The target is a protein tyrosine/serine phosphatase from Pyrinomonas.

Target sequence: MRTFRRAAILVLLLCVGSTAQQTTRASAPVANANASVREATHDLPNFARVDEHLYRGAQPTEDGLRKLKAMGIKTVINLRDDDERAARERDLVQALGMRYFNVPMRGLSRPTDEQIARVIALIDAPENWPVFIHCKRGADRTGTVIACYRIARQGWKAKEAIAEAKRFGMSFFVFAMRDYIRDYERRCGQANCVAATSKMATQH

Starting binder sequence: MSEAVRNRLIERARQFKAFLKDVVDDNPKDKAAVLTTARHLVDSQVRTHGLSDSLKPEVLAIVMEIIKGV

The predicted pose of the binder on its target:
């Protein structure tokens, strides 16, 4: 606290010392043994396996979508806007014989509970397995969903889940997404997190 | 505010502007909402950190002027 206040006087530099310390710690070894390691290629940028049923990444190329099919992926979840880009992706994904869902999330804002509940329900459905989830960079929106998934299904702490999201390039500027992840962990830490999230989505 | 601190603020605000441009490019129909959210985030960050009261308006003005061009 003292060190940051001495070095950081400014809102965007408020964490000059903290950002430098976090950057140094972000290059440190992975804290959780189940944490994903990036295996990015040109066609599958920011790509990684999350667990036995879930993969994550940035926007794949068209050849990337073909590679996902060849790997045995059955479902693609797109968190980007439902526009012409999403429509073209849907056509190719479906032509390859995979399922396609588009759950748009805004690139700067806090997600809604309904958005997170919808995506987790899609990930949890065995008929969808294996699942690949992406946004543009595979970092902010994808990182937020994966963080919530780690908390809900694997009992991760918000700090661990945010650290993973940062390793995949979560922006310093998405404060609202990190706040959401912390709030999500608090709710899950007091009850069965899958049941708490499902109760909110199911009751509506 | 020292010149060194001002230059770091300007650099960070330019990084934020570049990030916001990328968000807007990916969400073009939401430009107004993105910029409104960005203004609220900047204001919130200025208020929640230990800046002296005399510096808060200057910091906010510098950052808001830089991101205005998104």
């Amino acid at each position: 606290m003292r060190t940051f206040r001495r070095a950081a006087i400014l809102v965007l530099l408020l964490c000059v010392g903290s950002t430098a310390q976090q950057t140094t710690r972000a290059s440190a070894p992975v804290a959780n043994a189940n944490a994903s390691v990036r295996e990015a290629t040109h066609d599958l940028p920011n790509f990684a396996r999350v667990d036995e049923h879930l993969y994550r990444g940035a926007q794949p190329t068209e050849d990337g979508l073909r590679k996902l099919k060849a790997m045995g992926i059955k479902t693609v979840i797109n968190l980007r806007d439902d526009d012409e880009r999403a429509a073209r992706e849907r056509d190719l994904v479906q032509a390859l014989g995979m399922r396609y869902f588009n759950v748009p999330m805004r690139g700067l804002s806090r997600p809604t509970d309904e958005q997170i509940a919808r995506v987790i329900a899609l990930i949890d459905a065995p008929e969808n397995w294996p699942v690949f989830i992406h946004c543009k960079r595979g970092a902010d929106r994808t990182g937020t969903v994966i963080a919530c998934y780690r908390i809900a299904r694997q009992g991760w702490k918000a700090k661990e889940a945010i650290a993973e999201a940062k390793r995949f390039g979560m922006s310093f500027f998405v404060f609202a997404m990190r706040d959401y992840i912390r709030d999500y962990e608090r709710r899950c830490g007091q009850a069965n997190c899958v049941a708490a999230t499902s109760k909110m989505a199911t009751q509506h | 505010m020292s010149e060194a601190v001002r230059n770091r603020l300007i650099e960070r605000a330019r990084q934020f502007k570049a990030f916001l441009k990328d968000v807007v490019d990916d969400n073009p129909k939401d430009k107004a909402a993105v910029l409104t959210t960005a203004r609220h985030l900047v204001d919130s960050q200025v208020r929640t950190h230990g800046l002296s009261d005399s510096l808060k308006p200057e910091v906010l003005a510098i950052v808001m002027e830089i991101i205005k061009g998104v």

All structures described here are computed, and the effects on binding are estimates drawn from them that no experiment has checked.

## Round 1: position 49

The mutation p.His49Asn, in binder helix 2, leaves the modelled interaction about as strong as before. His49 has no persistent contact with the target, whereas the smaller Asn49 rests against target Leu10. A polar amide probably gains little from lying beside an aliphatic side chain. The starting design remains the parent.

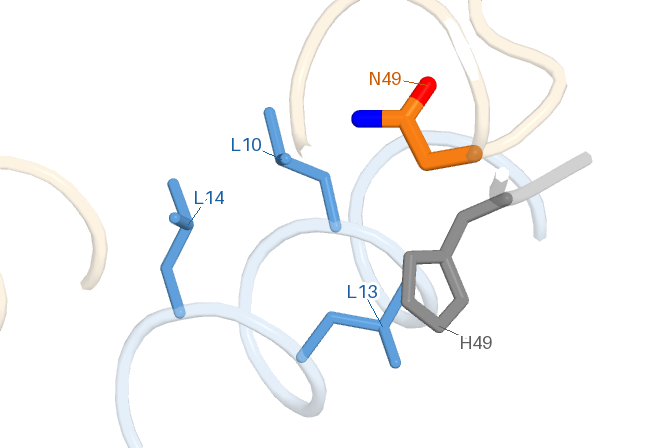
Binder p.His49Asn near target Leu10, Leu13 and Leu14, with the old side chain in gray, the new one in orange and target residues in blue. Throughout, dashed lines are the polar contacts of just the one model drawn; some don't hold up in repeat predictions, and the text doesn't count them.

## Round 2: position 8

In binder helix 1, p.Arg8Ala is expected neither to help nor to hurt. Neither the arginine nor the alanine holds a contact with the target. The binder shifts its placement and its Leu51 leaves target Leu10, which suggests that this contact is dispensable. The mutation is not kept.

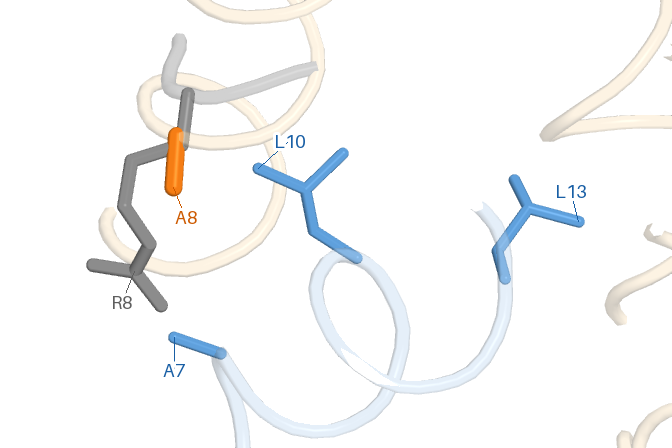
Binder p.Arg8Ala with target Ala7, Leu10 and Leu13.

## Round 3: position 28

With p.Pro28Tyr, at the start of binder helix 2, the modelled interaction is essentially unchanged. Pro28 only grazes target Asp81, while the longer Tyr28 hydrogen-bonds to target Glu84 and lies against target Arg85. Binder Asn27 also gains hydrogen bonds to the target's Asp81 and Gly107 backbone. These bonds may merely replace ones that the same groups make with water. The parent stays as it is.

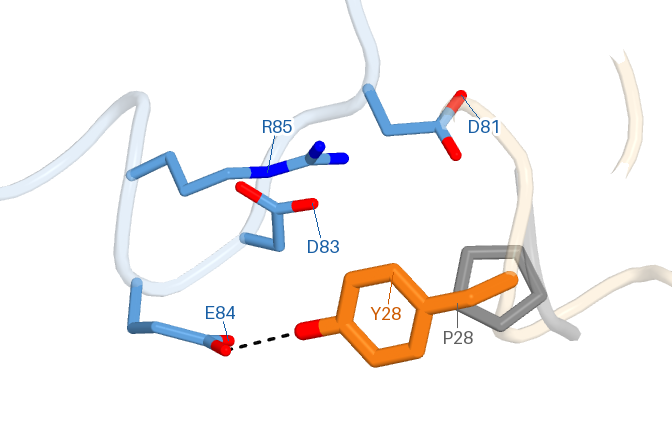
Binder p.Pro28Tyr with target Asp81, Asp83, Glu84 and Arg85.

## Round 4: positions 9 and 16

Together, p.Leu9Arg and p.Phe16Ile in binder helix 1 are expected to hurt binding severely. Position 9 makes no lasting target contact before or after, and Ile16 meets target Phe173 as Phe16 does. The binder moves, however: its Asp30 settles against target Arg106 and away from the like charge of target Asp81, while its Gln45 and Leu51 lose target Phe175 and Leu10, respectively.

A charge replacing a hydrophobic residue could disturb the binder's own packing, as could a β-branched side chain in a helix, but the two effects cannot be separated. Both mutations are discarded.

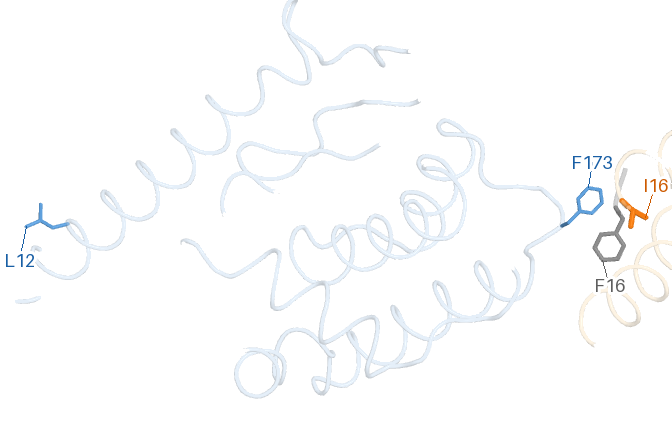
Binder p.Phe16Ile with target Leu12 and Phe173.

## Round 5: positions 46 and 51

The pair p.Val46Leu, in binder helix 2, and p.Leu51Phe, in the following loop, makes no appreciable difference to predicted binding. Position 46 stays out of contact. Leu51 lies against target Ile9 and Leu10, and Phe51 lies against target Ala8 instead, apparently an even trade of hydrophobic contacts. Neither mutation is carried forward.

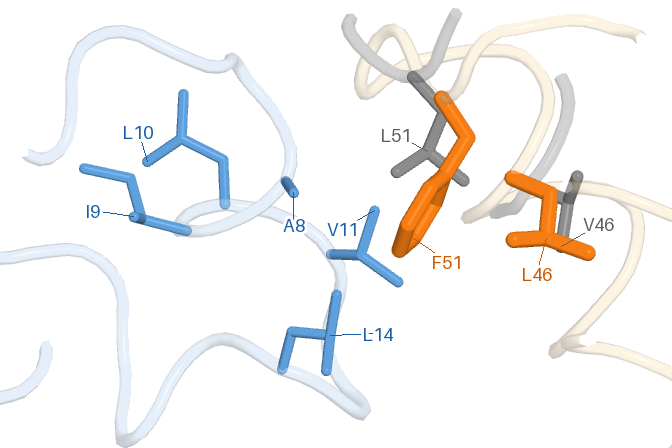
Binder p.Leu51Phe and p.Val46Leu with target Ala8, Ile9, Leu10, Val11 and Leu14.

## Round 6: positions 45 and 63

When p.Gln45Trp in binder helix 2 is combined with p.Val63Met in helix 3, the modelled interaction gets weaker. Gln45 sits against target Phe175, but the bulky Trp45 contacts target Leu12 instead, and binder Leu51 loses target Leu10. Position 63 does not engage the target in either form. Giving up Phe175 may be the cost, although an effect of Met63 on the binder's fold cannot be excluded. The parent is retained.

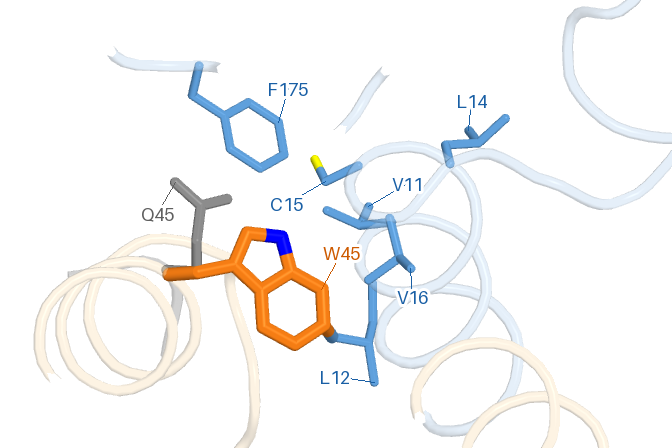
Binder p.Gln45Trp with target Val11, Leu12, Leu14, Cys15, Val16 and Phe175.

## Round 7: positions 9 and 16

Introducing p.Leu9Phe and p.Phe16His into binder helix 1 is expected to help. Phe9, like Leu9, has no stable target contact, and His16 keeps a ring against target Phe173. The differences arise elsewhere, as the binder repositions. Its Leu20 and Val23 now meet target Leu108, which its Thr37 releases. Binder Asp26 exchanges a salt bridge to target Arg141 for one to target Lys136, and binder Asp30 no longer sits near the like charge of target Asp81.

Better hydrophobic cover of Leu108 is a plausible source of the gain, though neither mutation can be credited alone. This double mutant becomes the parent.

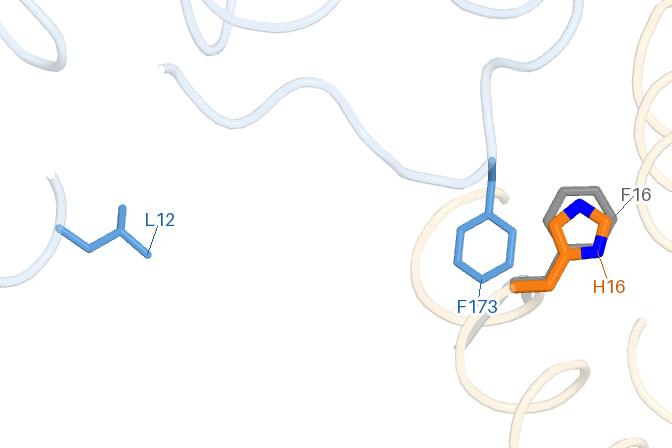
Binder p.Phe16His with target Leu12 and Phe173.

## Round 8: positions 12 and 41

The modelled interaction weakens with p.Arg12Leu in binder helix 1 and p.Leu41Ala in helix 2. In the parent, Arg12 lies along target Phe172 and Phe173, which the shorter Leu12 scarcely reaches. Leu41 contacts target Phe173 and Phe175, while Ala41 keeps only Phe175. Binder Lys29 also loses its salt bridge to target Asp81.

Binder His40 gains a hydrogen bond to target Asp179, and binder Gln45 reaches target Phe172, but these seem not to make up for the thinner packing around Phe173. The pair is dropped.

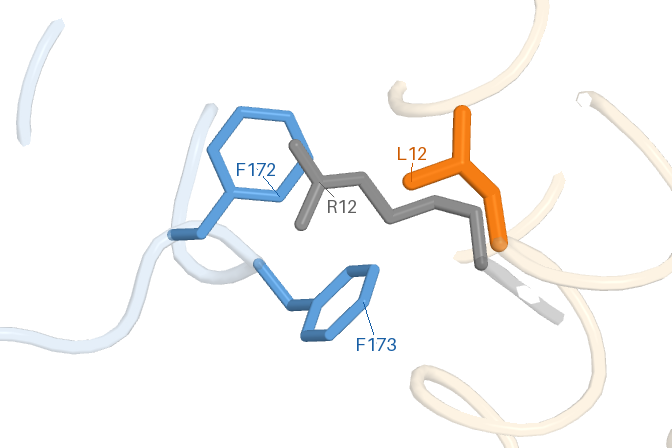
Binder p.Arg12Leu with target Phe172 and Phe173.

## Round 9: positions 19 and 44

Combining p.Phe19Met in binder helix 1 with p.Ser44Phe in helix 2 makes the modelled interaction much weaker. Phe19 spans target Leu108, Ser171, Phe173 and Val174, of which Met19 retains only Phe173. Phe44 adds target Phe172 to the Phe175 contact that Ser44 makes. Binder His16, Val23 and Thr37 gain contacts with the target's Phe172–Phe173 pair, while binder Arg12 and Gln15 lose theirs.

The missing ring at position 19 may explain the loss, but the added bulk at 44 could also contribute. The parent is unchanged.

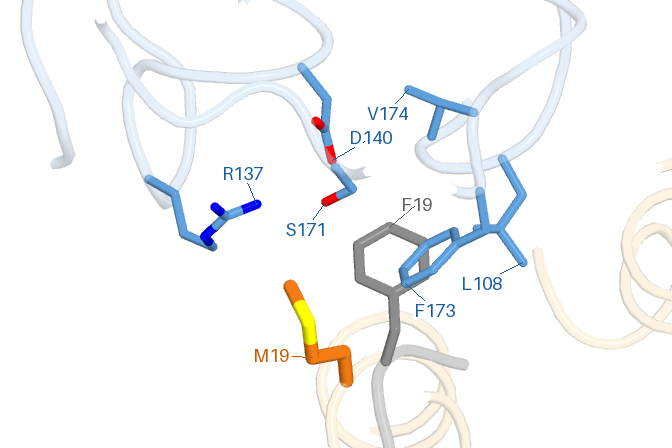
Binder p.Phe19Met with target Leu108, Arg137, Asp140, Ser171, Phe173 and Val174.

## Round 10: position 41

On its own, p.Leu41Ile in binder helix 2 is expected to hurt greatly. Both isomers contact target Phe173 and Phe175, so the contacts do not explain the result. Isoleucine branches next to the backbone, which may suit this helix or its packing less well. Leu41 stays.

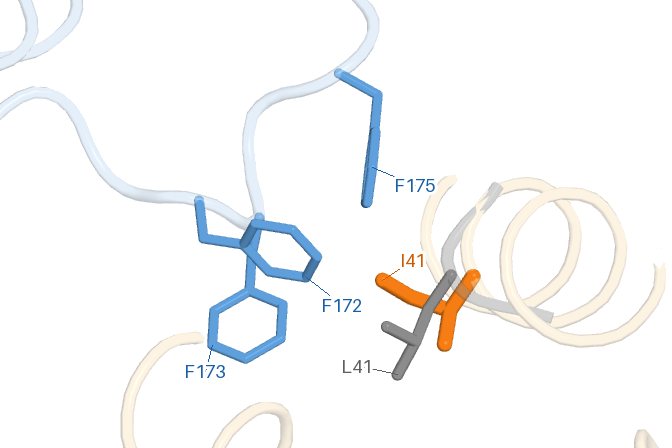
Binder p.Leu41Ile with target Phe172, Phe173 and Phe175.

## Round 11: position 41

At the same site, p.Leu41Phe leaves predicted binding at about the parent's level. Phe41 keeps leucine's contacts with target Phe173 and Phe175 and adds target Phe172, while binder Arg12 loses target Phe173. There appears to be room for a larger hydrophobic group, and phenylalanine, like leucine, has no β-branch. Lacking an advantage, the mutation is not adopted.

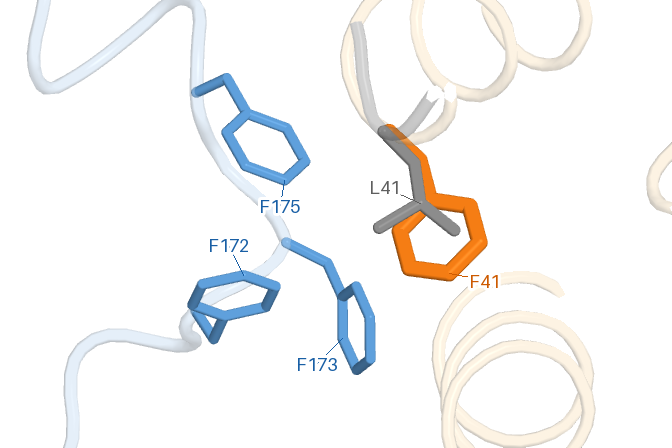
Binder p.Leu41Phe with target Phe172, Phe173 and Phe175.

## Round 12: position 12

For p.Arg12Gln in binder helix 1, the expected effect is neutral. Gln12 only brushes target Phe172 and Phe173, against which Arg12 packs. The arginine's charge and reach therefore seem to contribute little, which hints that Ala41 is the costlier mutation in round 8. The parent keeps Arg12.

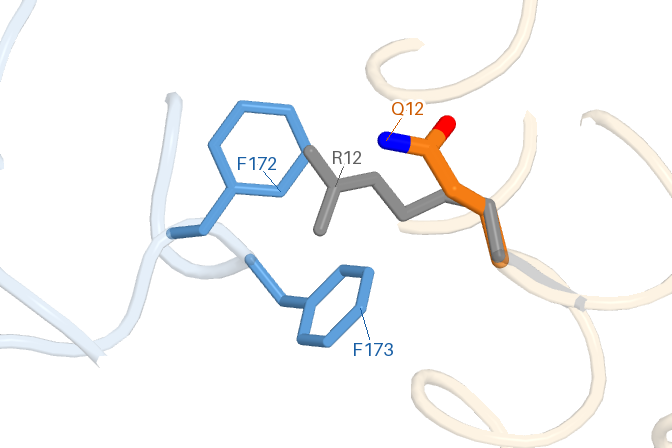
Binder p.Arg12Gln with target Phe172 and Phe173.

## Round 13: positions 29 and 41

With p.Lys29Met and p.Leu41Ile, both in binder helix 2, the modelled interaction gets far weaker. Lys29 forms a salt bridge with target Asp81 and lies against target Arg106; uncharged Met29 loses the bridge and hardly reaches Arg106. Ile41 gives up target Phe175 and only skims target Phe173, and binder Arg12 and Gln15 lose their contacts with the target's aromatic rings.

Since Ile41 alone causes a large predicted loss, the value of Lys29 remains unresolved. Neither mutation is kept.

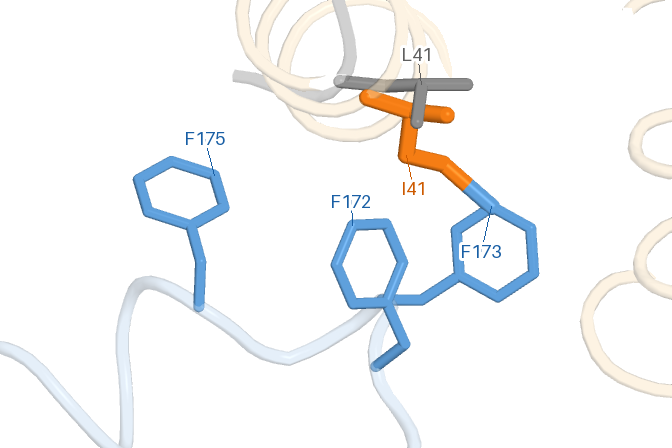
Binder p.Leu41Ile with target Phe172, Phe173 and Phe175.

## Round 14: positions 12 and 19

The helix 1 mutations p.Arg12Asn and p.Phe19His are together expected to hurt. Binder Asn12 lets go of target Phe172 and Phe173. His19 hydrogen-bonds to target Arg137 and Ser171 and rests on Arg137 and Phe173, but lacks phenylalanine's contacts with target Leu108 and Val174. Binder His16, Leu20 and Val23 gain contacts with the target's Phe172–Phe173 pair, while binder Gln15 loses target Phe173 and binder Asn27 and Lys29 lose target Asp81.

Because position 12 tolerates glutamine, His19 is the likelier cause, its hydrogen bonds perhaps a poor substitute for hydrophobic packing. The parent stands.

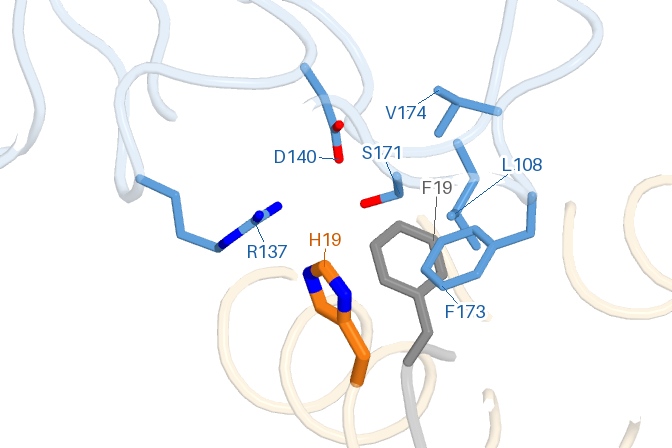
Binder p.Phe19His with target Leu108, Arg137, Asp140, Ser171, Phe173 and Val174.

## Round 15: position 19

The single mutation p.Phe19Asn in binder helix 1 weakens the modelled interaction. The small, polar Asn19 holds target Phe173 but loses Leu108, Ser171 and Val174. Binder Leu20 and Thr37 take up contact with target Phe173 as binder Arg12 and Gln15 leave it. Binder His16 reaches target Phe172, and binder Asn27 loses a hydrogen bond to target Asp81. The neighbours seem unable to stand in for the phenyl ring, and Phe19 is retained.

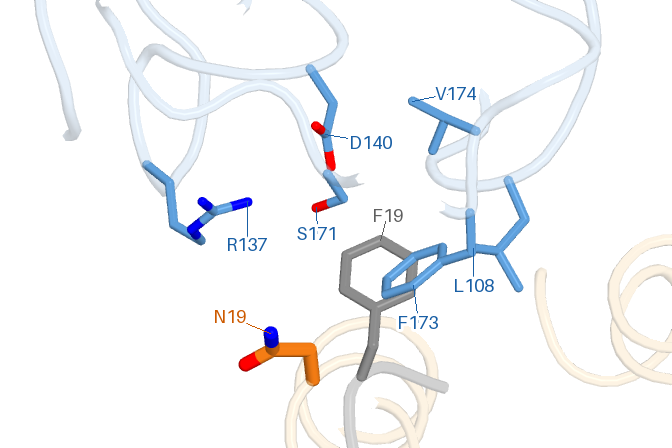
Binder p.Phe19Asn with target Leu108, Arg137, Asp140, Ser171, Phe173 and Val174.

## Round 16: position 19

Placing p.Phe19Ile at this site is expected to hurt considerably. Ile19 likewise contacts only target Phe173. The neighbouring binder residues rearrange much as with asparagine, and binder Leu41 also loses target Phe173. Hydrophobicity alone appears insufficient: every replacement tried loses target Leu108 and Val174, which points to the size and flat shape of phenylalanine. The mutation is discarded.

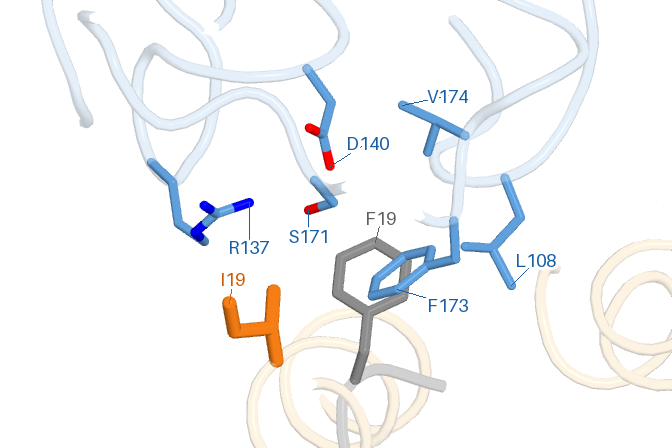
Binder p.Phe19Ile with target Leu108, Arg137, Asp140, Ser171, Phe173 and Val174.

## Round 17: position 20

Under p.Leu20Trp in binder helix 1, the modelled interaction becomes much weaker. Leu20 sits against target Leu108, but the tryptophan variant cannot be placed reliably on the target, so its contacts are unknown. The large indole may crowd the interface or the binder's own core. The parent keeps Leu20.

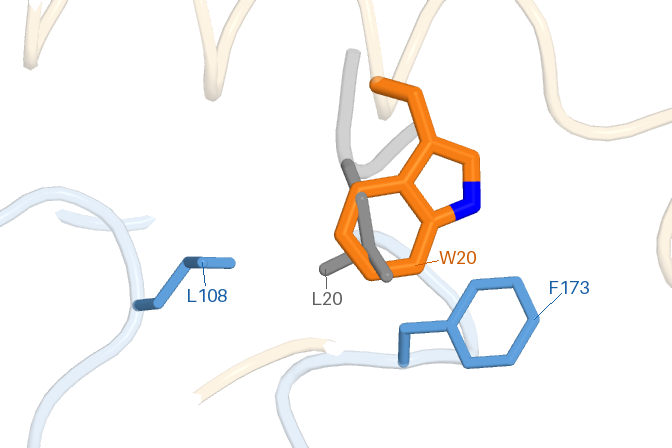
Binder p.Leu20Trp with target Leu108 and Phe173.

## Round 18: position 16

With p.His16Met in binder helix 1, the modelled interaction gets stronger. Met16 contacts target Phe173 just as His16 does, and binder Arg12 loses that residue, so the contacts offer no clear explanation. A flexible, unbranched, nonpolar side chain may fit against the ring more closely than the others tried here. The mutation is carried forward.

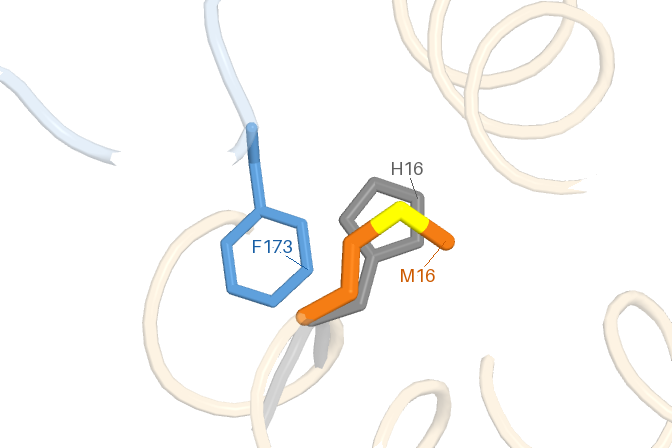
Binder p.His16Met with target Phe173.

## The resulting design

The best design is that of round 18, which carries p.Leu9Phe and p.Phe16Met relative to the start. Its predicted binding is far stronger than that of the starting design, and its interface is modelled with confidence.

Final binder sequence: MSEAVRNRFIERARQMKAFLKDVVDDNPKDKAAVLTTARHLVDSQVRTHGLSDSLKPEVLAIVMEIIKGV

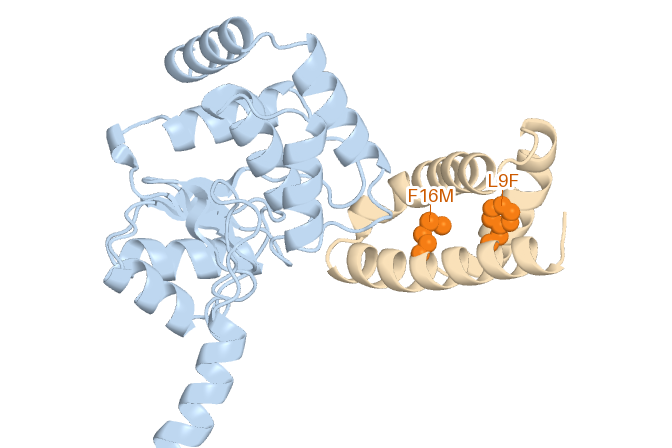
The whole final complex, with the target in pale blue, the binder in pale orange and side chains that differ from the start as orange spheres.

## What the target wants from a binder

The predictions favor well-fitted hydrophobic packing on the target's Leu108 and its Ser171–Phe175 stretch. On the binder, this means phenylalanine at 19, methionine at 16 and leucine or phenylalanine at 41. Binder Leu20, Val23 and Ala33 cover target Leu108, and binder His40 and Ser44 flank target Phe175. Binder Phe9 accompanies an improvement but is never tested alone.

Complementary charges lie alongside. Binder Asp22 pairs with target Lys136, and binder Asp26 with target Arg80, Arg85 and Lys136. Binder Lys29 pairs with target Asp81, and binder Asp30 with target Arg106. The final model supports these charges, although no round isolates their contributions.

The predictions disfavor replacing binder Phe19 with smaller or polar residues, isoleucine at 19 or 41, and tryptophan at 20. They show no gain from added hydrogen bonds around binder position 28 or from new contacts with the target's N-terminal hydrophobic stretch, which lies outside the final site.